Redesigning a minibinder against a DUF4143 domain-containing protein

The binder covers a patch of its target, a DUF4143 domain-containing protein from Leuconostoc, built around one helix, with a strand, loops and another helical stretch beside it. Aromatic rings, charged side chains and backbone groups all lie within this surface.

The target sequence is: MLKVADLRVIASSKNDVNMKQYLNGLGILTIRDREIQGIKNLVANFTDPTINLRYFYIGYRVPKISREFDLLIFSQQYDVINIELKSNINYAKEKIKKQLINNKYYLSTIARSVKSVTYNSDLNTFYTLTDKNELIKVSITDVNVMLVAFNSVDIGDLDNLFKPE

The starting design, a helical minibinder of 91 residues, is: GTEEEELAKKLEKEYDKAMAELGEALKKKKDKIFASGLGPKEAILKFARKFRPIIDEMFEILEIAEHEEKPDWKNLISRVRKAIKLAKELN

This is the structural model for those sequences.
């Protein structure tokens, strides 16, 4: 069962063995080293200690289909924020846009509202979609405000949402 | 050849259009279910039971289109059209 993780534990870790044991104990088996470094870079943008980073689902694989989400957080009302991690400065914006559109539509079947975001750790840049599915940059300040306002919780086993029965 | 390239482009265009239409239809129905007085978990499960198979079909089509060496493009286009028709009928 995939359990929620505290991103600050990941970001503060200097010992890869201890960090991977932490992740394995939470059922996080598919995360790559580039995504771990992406998480460390992501968290460095969040200097306000009151931002709640304790309830992240990391590397959730949907049962039945080949779909994986890098980072998911849920509110008690089942709003969701999805953050996808990229580390290549030359990553095509059209591919980012298509991934976010697909993630938004898929997650909309299990969430009241969906906010899909891409974080490029090499550029330290955030992208999201407008209501018309246009790719735009968002400032680090706007992401901080979004996370402060998002009251994330542990909703338990995500398989309960993604399996129809 | 050239016919396969044209069919793949046609699938891409029809898929993108269908997903946008599906997204709008689903949002409308989701707003109704969340307004119905159910708790948020119950509303999500009711919505997912009804519409999740359609979204799963769309992502299976995408998986085939992206990863099979020689997909049946005409069949995939037909499946896209069937999926959006079903979504509209499930009111």
């Amino acid at each position: 069962m995939l359990k929620v993780a505290d991103l600050r534990v990941i970001a503060s870790s200097k010992n890869d063995v201890n960090m991977k044991q932490y992740l394995n104990g939470l059922g996080i088996l598919t995360i790559r080293d580039r995504e771990i470094q992406g998480i460390k870079n992501l968290v460095a943008n969040f200097t306000d200690p009151t931002i709640n980073l304790r309830y992240f689902y990391i590397g959730y694989r949907v049962p039945k289909i080949s779909r994986e989400f890098d980072l998911l957080i849920f509110s008690q009302q089942y709003d969701v924020i999805n953050i996808e991690l990229k580390s290549n400065i030359n990553y095509a914006k059209e591919k980012i846009k298509k991934q976010l559109i697909n993630n938004k539509y898929y997650l909309s079947t299990i969430a009241r509202s969906v906010k899909s975001v891409t974080y490029n750790s090499d550029l330290n840049t955030f992208y999201t979609l407008t209501d018309k599915n246009e790719l735009i940059k968002v400032s680090i300040t706007d992401v901080n405000v979004m996370l402060v306002a998002f009251n994330s919780v542990d909703i338990g086993d995500l398989d309960n949402l993604f399996k129809p029965e | 050849g050239t016919e396969e390239e044209e069919l793949a482009k046609k699938l891409e265009k029809e898929y993108d259009k269908a997903m946008a239409e599906l997204g709008e239809a689903l949002k409308k129905k989701k707003d109704k279910i969340f307004a119905s007085g159910l708790g948020p978990k119950e509303a999500i499960l009711k919505f997912a039971r009804k519409f999740r198979p359609i979204i799963d079909e769309m992502f299976e089509i995408l998986e085939i289109a992206e990863h099979e060496e020689k997909p049946d493009w005409k069949n995939l286009i037909s499946r896209v059209r069937k999926a959006i028709k079903l979504a509209k009928e499930l009111n």

That target helix carries Tyr105, Tyr106 and Thr109, and the binder approaches it with its first two helices. Every structure here, and every verdict on whether binding rises, falls or holds, comes from computation rather than measurement. Each step mutates the best design so far, the incumbent, and is compared with it.

Does changing lysine 41 to leucine and glutamate 63 to asparagine strengthen binding? No, predicted binding gets weaker. Both sit in the binder's second helix. Leucine rests against the target's Tyr78 as lysine did, and position 63 still only grazes the target's Ser66. These contacts do not explain the loss, and neither mutation can be singled out.

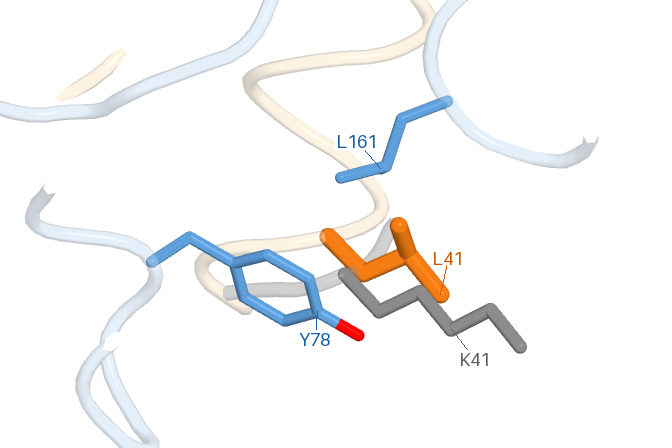
Lysine 41 to leucine, with the old side chain gray, the new one orange, and the target's Tyr78 and Leu161 blue. The close-ups each come from a single predicted structure, whose polar contacts are dashed; the text goes by what most predictions agree on, which may be fewer bonds.

Does the binder do better with lysine 30 to isoleucine and arginine 52 to tyrosine? No, it is predicted to do far worse. Lys30, in the first helix, hydrogen bonds to the target backbone at Ser108 and Ala111. Arg52, in the second, bonds to the target's Tyr106 and the backbone of Leu161 and Phe162. The variant cannot be placed reliably on the target, so its contacts are unknown, though losing these polar links is a plausible cause.

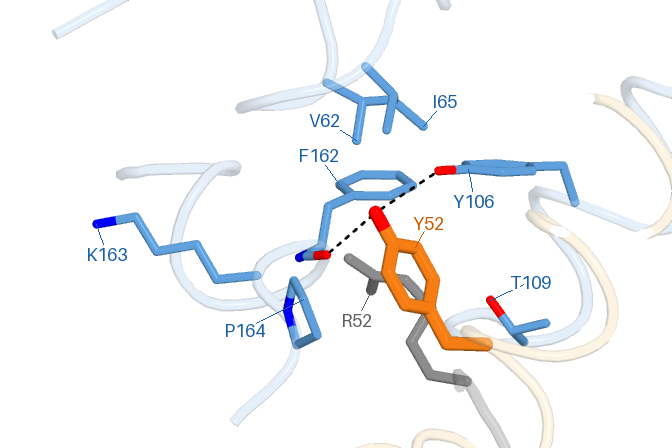
Arginine 52 to tyrosine, with target residues including Tyr106, Thr109 and Phe162.

Would leucine 86 to glutamate hurt the binder's grip? No, binding is expected to hold steady. This third-helix position makes no lasting contact with the target in either form, and the starting design remains the incumbent.

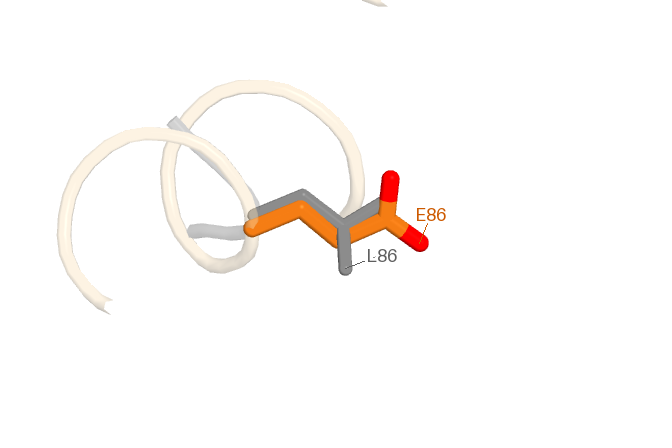
Leucine 86 to glutamate, with no target residue near enough to draw.

Does glycine 23 to alanine strengthen the binder's hold? Yes, modelled binding improves. Glycine, in the first helix, only brushes the target's Tyr105, whereas alanine settles against it. The binder's Lys30 also gains a hydrogen bond to the backbone of the target's Arg112. The added methyl group probably fills a small gap, and alanine generally favors a helix more than glycine does. Ala23 is carried forward.

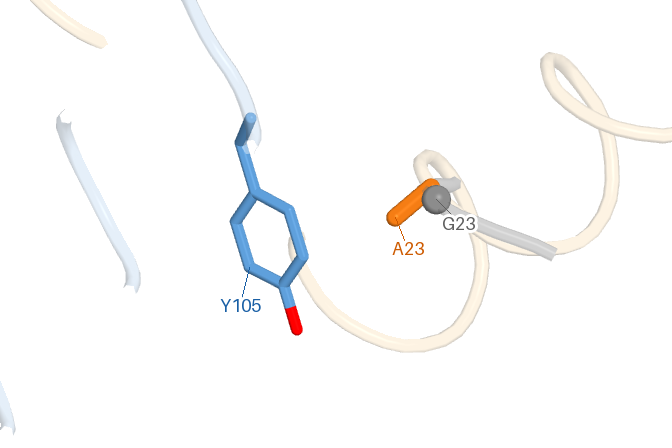
Glycine 23 to alanine, beside the target's Tyr105.

Before isoleucine 44 to valine goes on an order sheet, does it hurt binding? No, it is actually predicted to help. This second-helix residue lies against the target's Tyr78, Ile110 and Ala111 both before and after. Valine stays branched and hydrophobic with one carbon fewer, so it may fit more comfortably, although the unchanged partners offer no explanation. Val44 joins the incumbent.

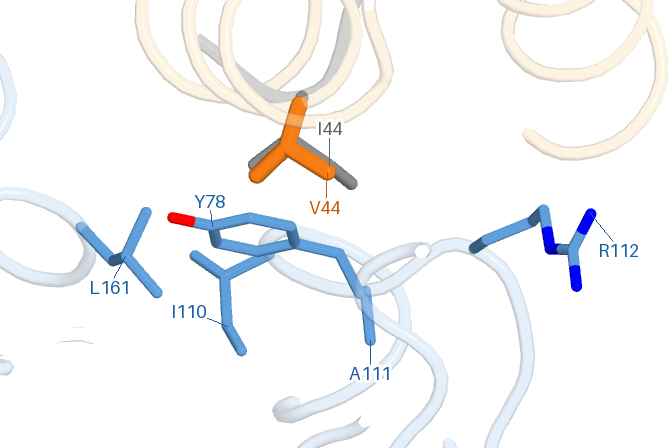
Isoleucine 44 to valine, with target residues including Tyr78, Ile110 and Ala111.

Is isoleucine 55 to serine likely to be harmful? Yes, computed binding weakens. From the second helix, serine still reaches the target's Tyr106 and Thr109, while the binder's Arg52 trades contact with the target's Thr109 for Ile110. A small polar side chain presumably covers this surface less well than a larger hydrophobic one.

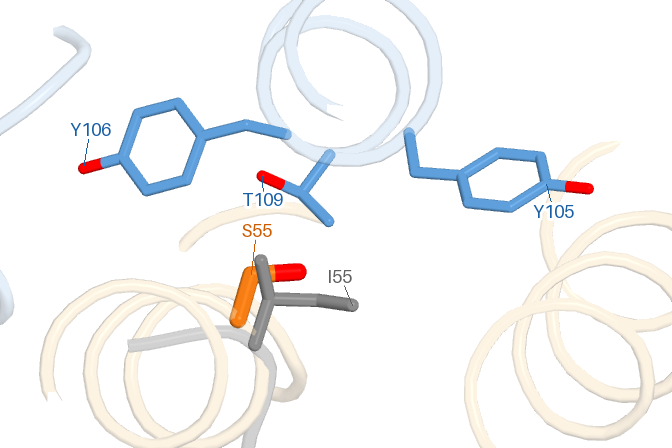
Isoleucine 55 to serine, with the target's Tyr105, Tyr106 and Thr109.

Does pairing alanine 20 to glutamate with phenylalanine 34 to arginine strengthen binding? No, predicted binding gets much weaker. Both are in the first helix. Position 20 hardly meets the target's Tyr105 either way, but where Phe34 leans on the target's Arg112, arginine only skims it. The target's Thr109 loses the binder's Phe47 and Arg52 and gains Leu26. Repulsion between the new arginine and Arg112 could contribute, but the glutamate may share the blame.

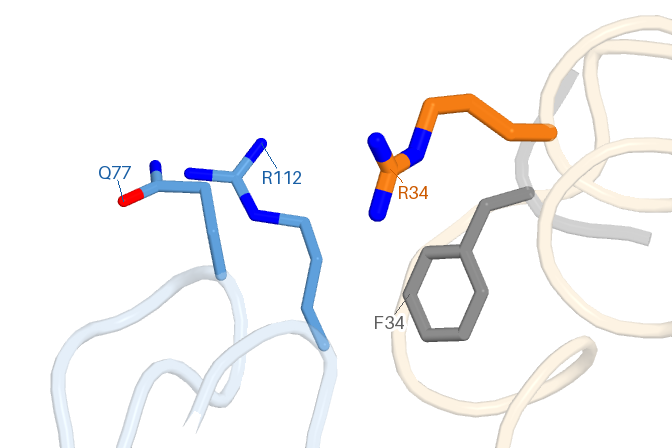
Phenylalanine 34 to arginine, with the target's Gln77 and Arg112.

Does the binder bind better with lysine 30 to arginine and phenylalanine 34 to glutamine? No, far worse in the prediction. Lysine bonds to the target backbone at Ser108, Ala111 and Arg112; arginine keeps only the Ser108 bond and rests against Arg112. Glutamine scarcely reaches Arg112, and the binder's Val44 loses the target's Ala111. Keeping the positive charge does not preserve the hydrogen bonds here, though the two mutations' effects cannot be separated.

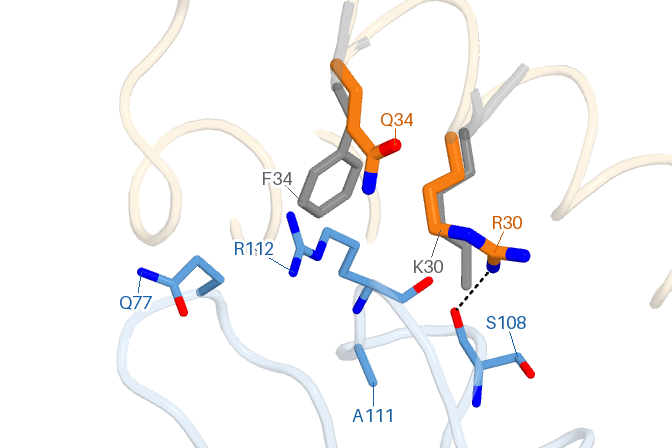
Lysine 30 to arginine and phenylalanine 34 to glutamine, with the target's Gln77, Ser108, Ala111 and Arg112.

Would serine 36 to threonine loosen the grip? No, modelled binding stays about level. Neither side chain at this first-helix position engages the target consistently, and the incumbent keeps its serine.

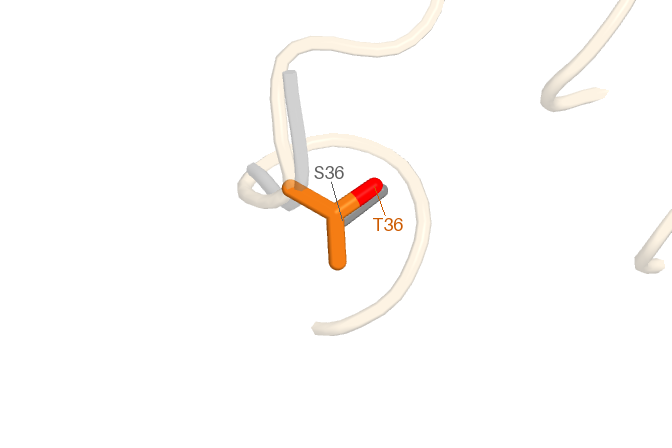
Serine 36 to threonine, with no target residue within drawing distance.

Does lysine 30 to tyrosine strengthen how the binder holds on? No, computed binding falls sharply. Tyrosine bonds to the backbone of the target's Thr109 and lies against Thr109 and Ala111, but lysine's backbone bonds are gone. The binder's Val44 also loses the target's Ala111, and its Phe47 and Arg52 lose Thr109. This step isolates position 30, suggesting that lysine's slim chain and charged tip suit these backbone oxygens, a reading consistent with the isoleucine and arginine variants.

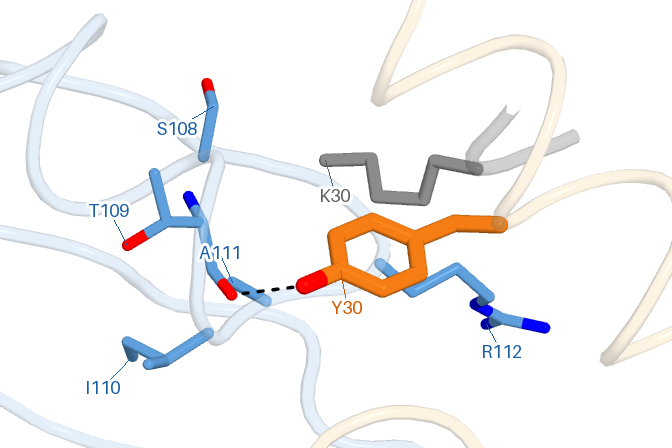
Lysine 30 to tyrosine, with the target stretch from Ser108 to Arg112.

Suppose methionine 19 to threonine is up for ordering: does it hurt? Yes, predicted binding suffers. Both residues touch the target's Tyr105 from the first helix, but the binder's Lys30 loses its bond to the target's Arg112, and the binder's Arg52 leaves the target's Thr109. Short, branched threonine may cover the ring less well and suit the helix less than methionine.

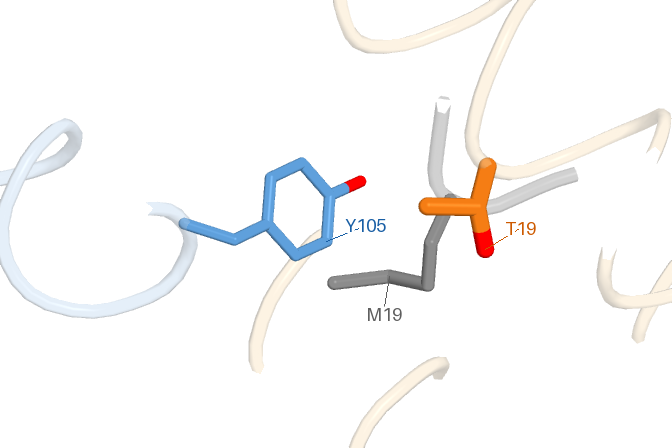
Methionine 19 to threonine, beside the target's Tyr105.

Is aspartate 56 to isoleucine, together with leucine 86 to glutamate, likely to be harmful? No, it is predicted to be highly beneficial. Asp56, in the second helix, hydrogen bonds to the target's Tyr106, whereas isoleucine has no stable target contact, and position 86 still has none. Elsewhere, the binder's Pro40 gains the target's Tyr78, and its Ala48 and Arg49 gain the target's Pro164. The binder's Val44 gives up Ala111 on the target, and its Arg52 no longer lies against Tyr106 or Thr109.

Since Glu86 alone is neutral in the starting design, position 56 is the likelier cause. Perhaps removing a charge near the interface lets the helix seat differently. Both mutations enter the incumbent.

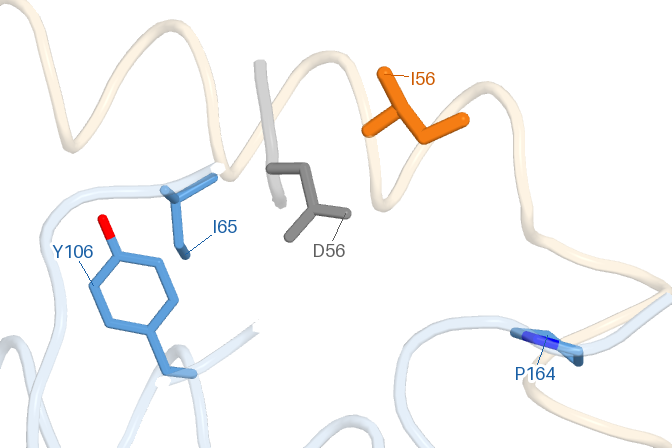
Aspartate 56 to isoleucine, with the target's Ile65, Tyr106 and Pro164.

Does proline 40 to leucine strengthen binding? No, modelled binding gets much weaker. Proline, early in the second helix, nestles against the target's Gln77 and Tyr78; leucine holds neither, and the binder shifts on the target. Its Val44 loses Tyr78, its Ala48 loses Pro164, and its Lys30 loses the bond to Arg112. New contacts from the binder's Arg52 to the target's Tyr106, Leu161 and Phe162 do not compensate. Proline's rigid ring may help position this end of the helix.

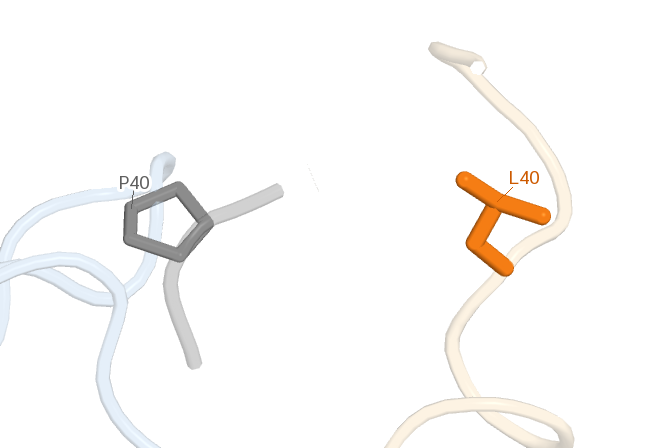
Proline 40 to leucine, with the old binder laid onto the new pose and no target residue close enough to draw.

Is binding better with arginine 49 to tyrosine? No, it is predicted to be about the same. Either side chain meets the target's Pro164 from the second helix, suggesting that this contact does not need a charge. Arg49 stays.

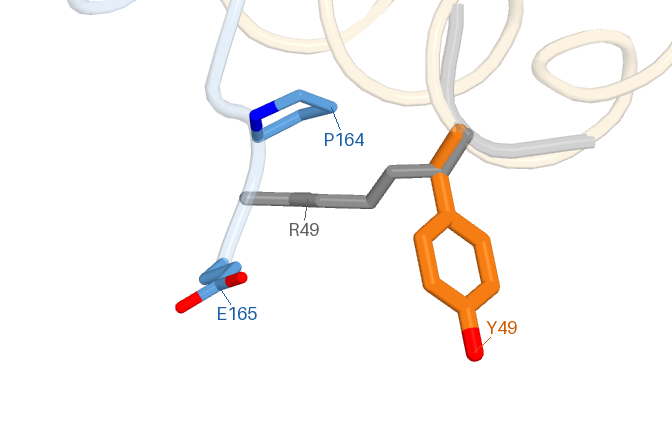
Arginine 49 to tyrosine, with the target's Pro164 and Glu165.

Would glutamate 63 to alanine and glutamate 66 to leucine hurt the grip? Yes, they are expected to weaken it greatly. In the incumbent's second helix, Glu63 now lies against the target's Ile65 and hydrogen bonds to Tyr106 and to both the side chain and backbone of Ser66. The binder's Glu66 forms a salt bridge with the target's Arg67. Neither replacement maintains contact. The binder's Lys30, Ala48 and Phe59 also lose contacts, although its Arg52 gains some. Losing the polar network probably drives the decline, with each glutamate's share unknown.

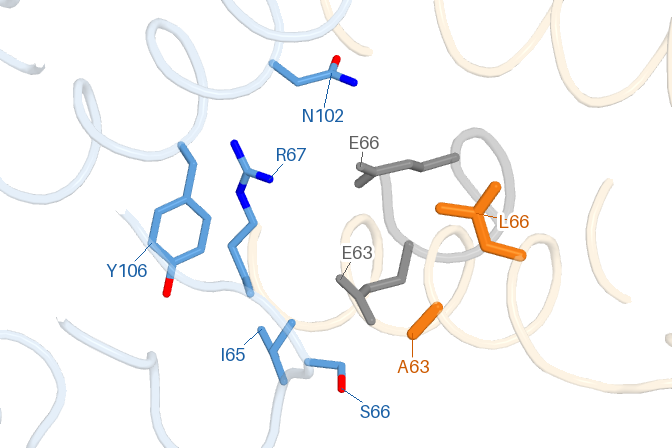
Glutamate 63 to alanine and glutamate 66 to leucine, with target residues including Ile65, Ser66, Arg67 and Tyr106.

The best design overall carries glycine 23 to alanine, isoleucine 44 to valine, aspartate 56 to isoleucine and leucine 86 to glutamate. It is predicted to bind far better than the start, with a confidently modelled interface.

Its sequence is: GTEEEELAKKLEKEYDKAMAELAEALKKKKDKIFASGLGPKEAVLKFARKFRPIIIEMFEILEIAEHEEKPDWKNLISRVRKAIKEAKELN

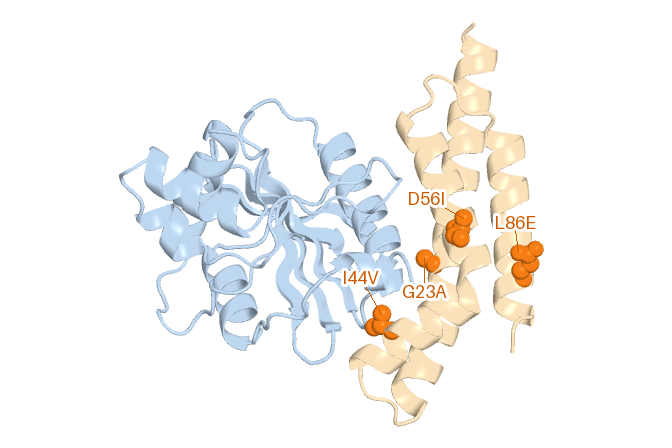
The whole final complex, with the target pale blue, the binder pale orange and the changed side chains as orange spheres.

What, then, does this target want? On the binder's first helix, the predictions favor methionine at 19 and alanine at 23 against the target's Tyr105, and lysine at 30 to bond with its backbone. Phenylalanine at 34 appears useful against the target's Arg112, though it is only ever changed alongside another residue.

On the second helix, they favor proline at 40 and valine at 44 by the target's Tyr78, hydrophobic isoleucine at 55 against its Thr109, and probably isoleucine over aspartate at 56. Glutamates at 63 and 66, judged as a pair, suit the target's Ser66 and Arg67. Binder positions 36, 49 and 86 tolerate the replacements tried. The predictions argue against replacing Lys30 or Pro40, putting small polar residues at 19 or 55, or stripping away both glutamates.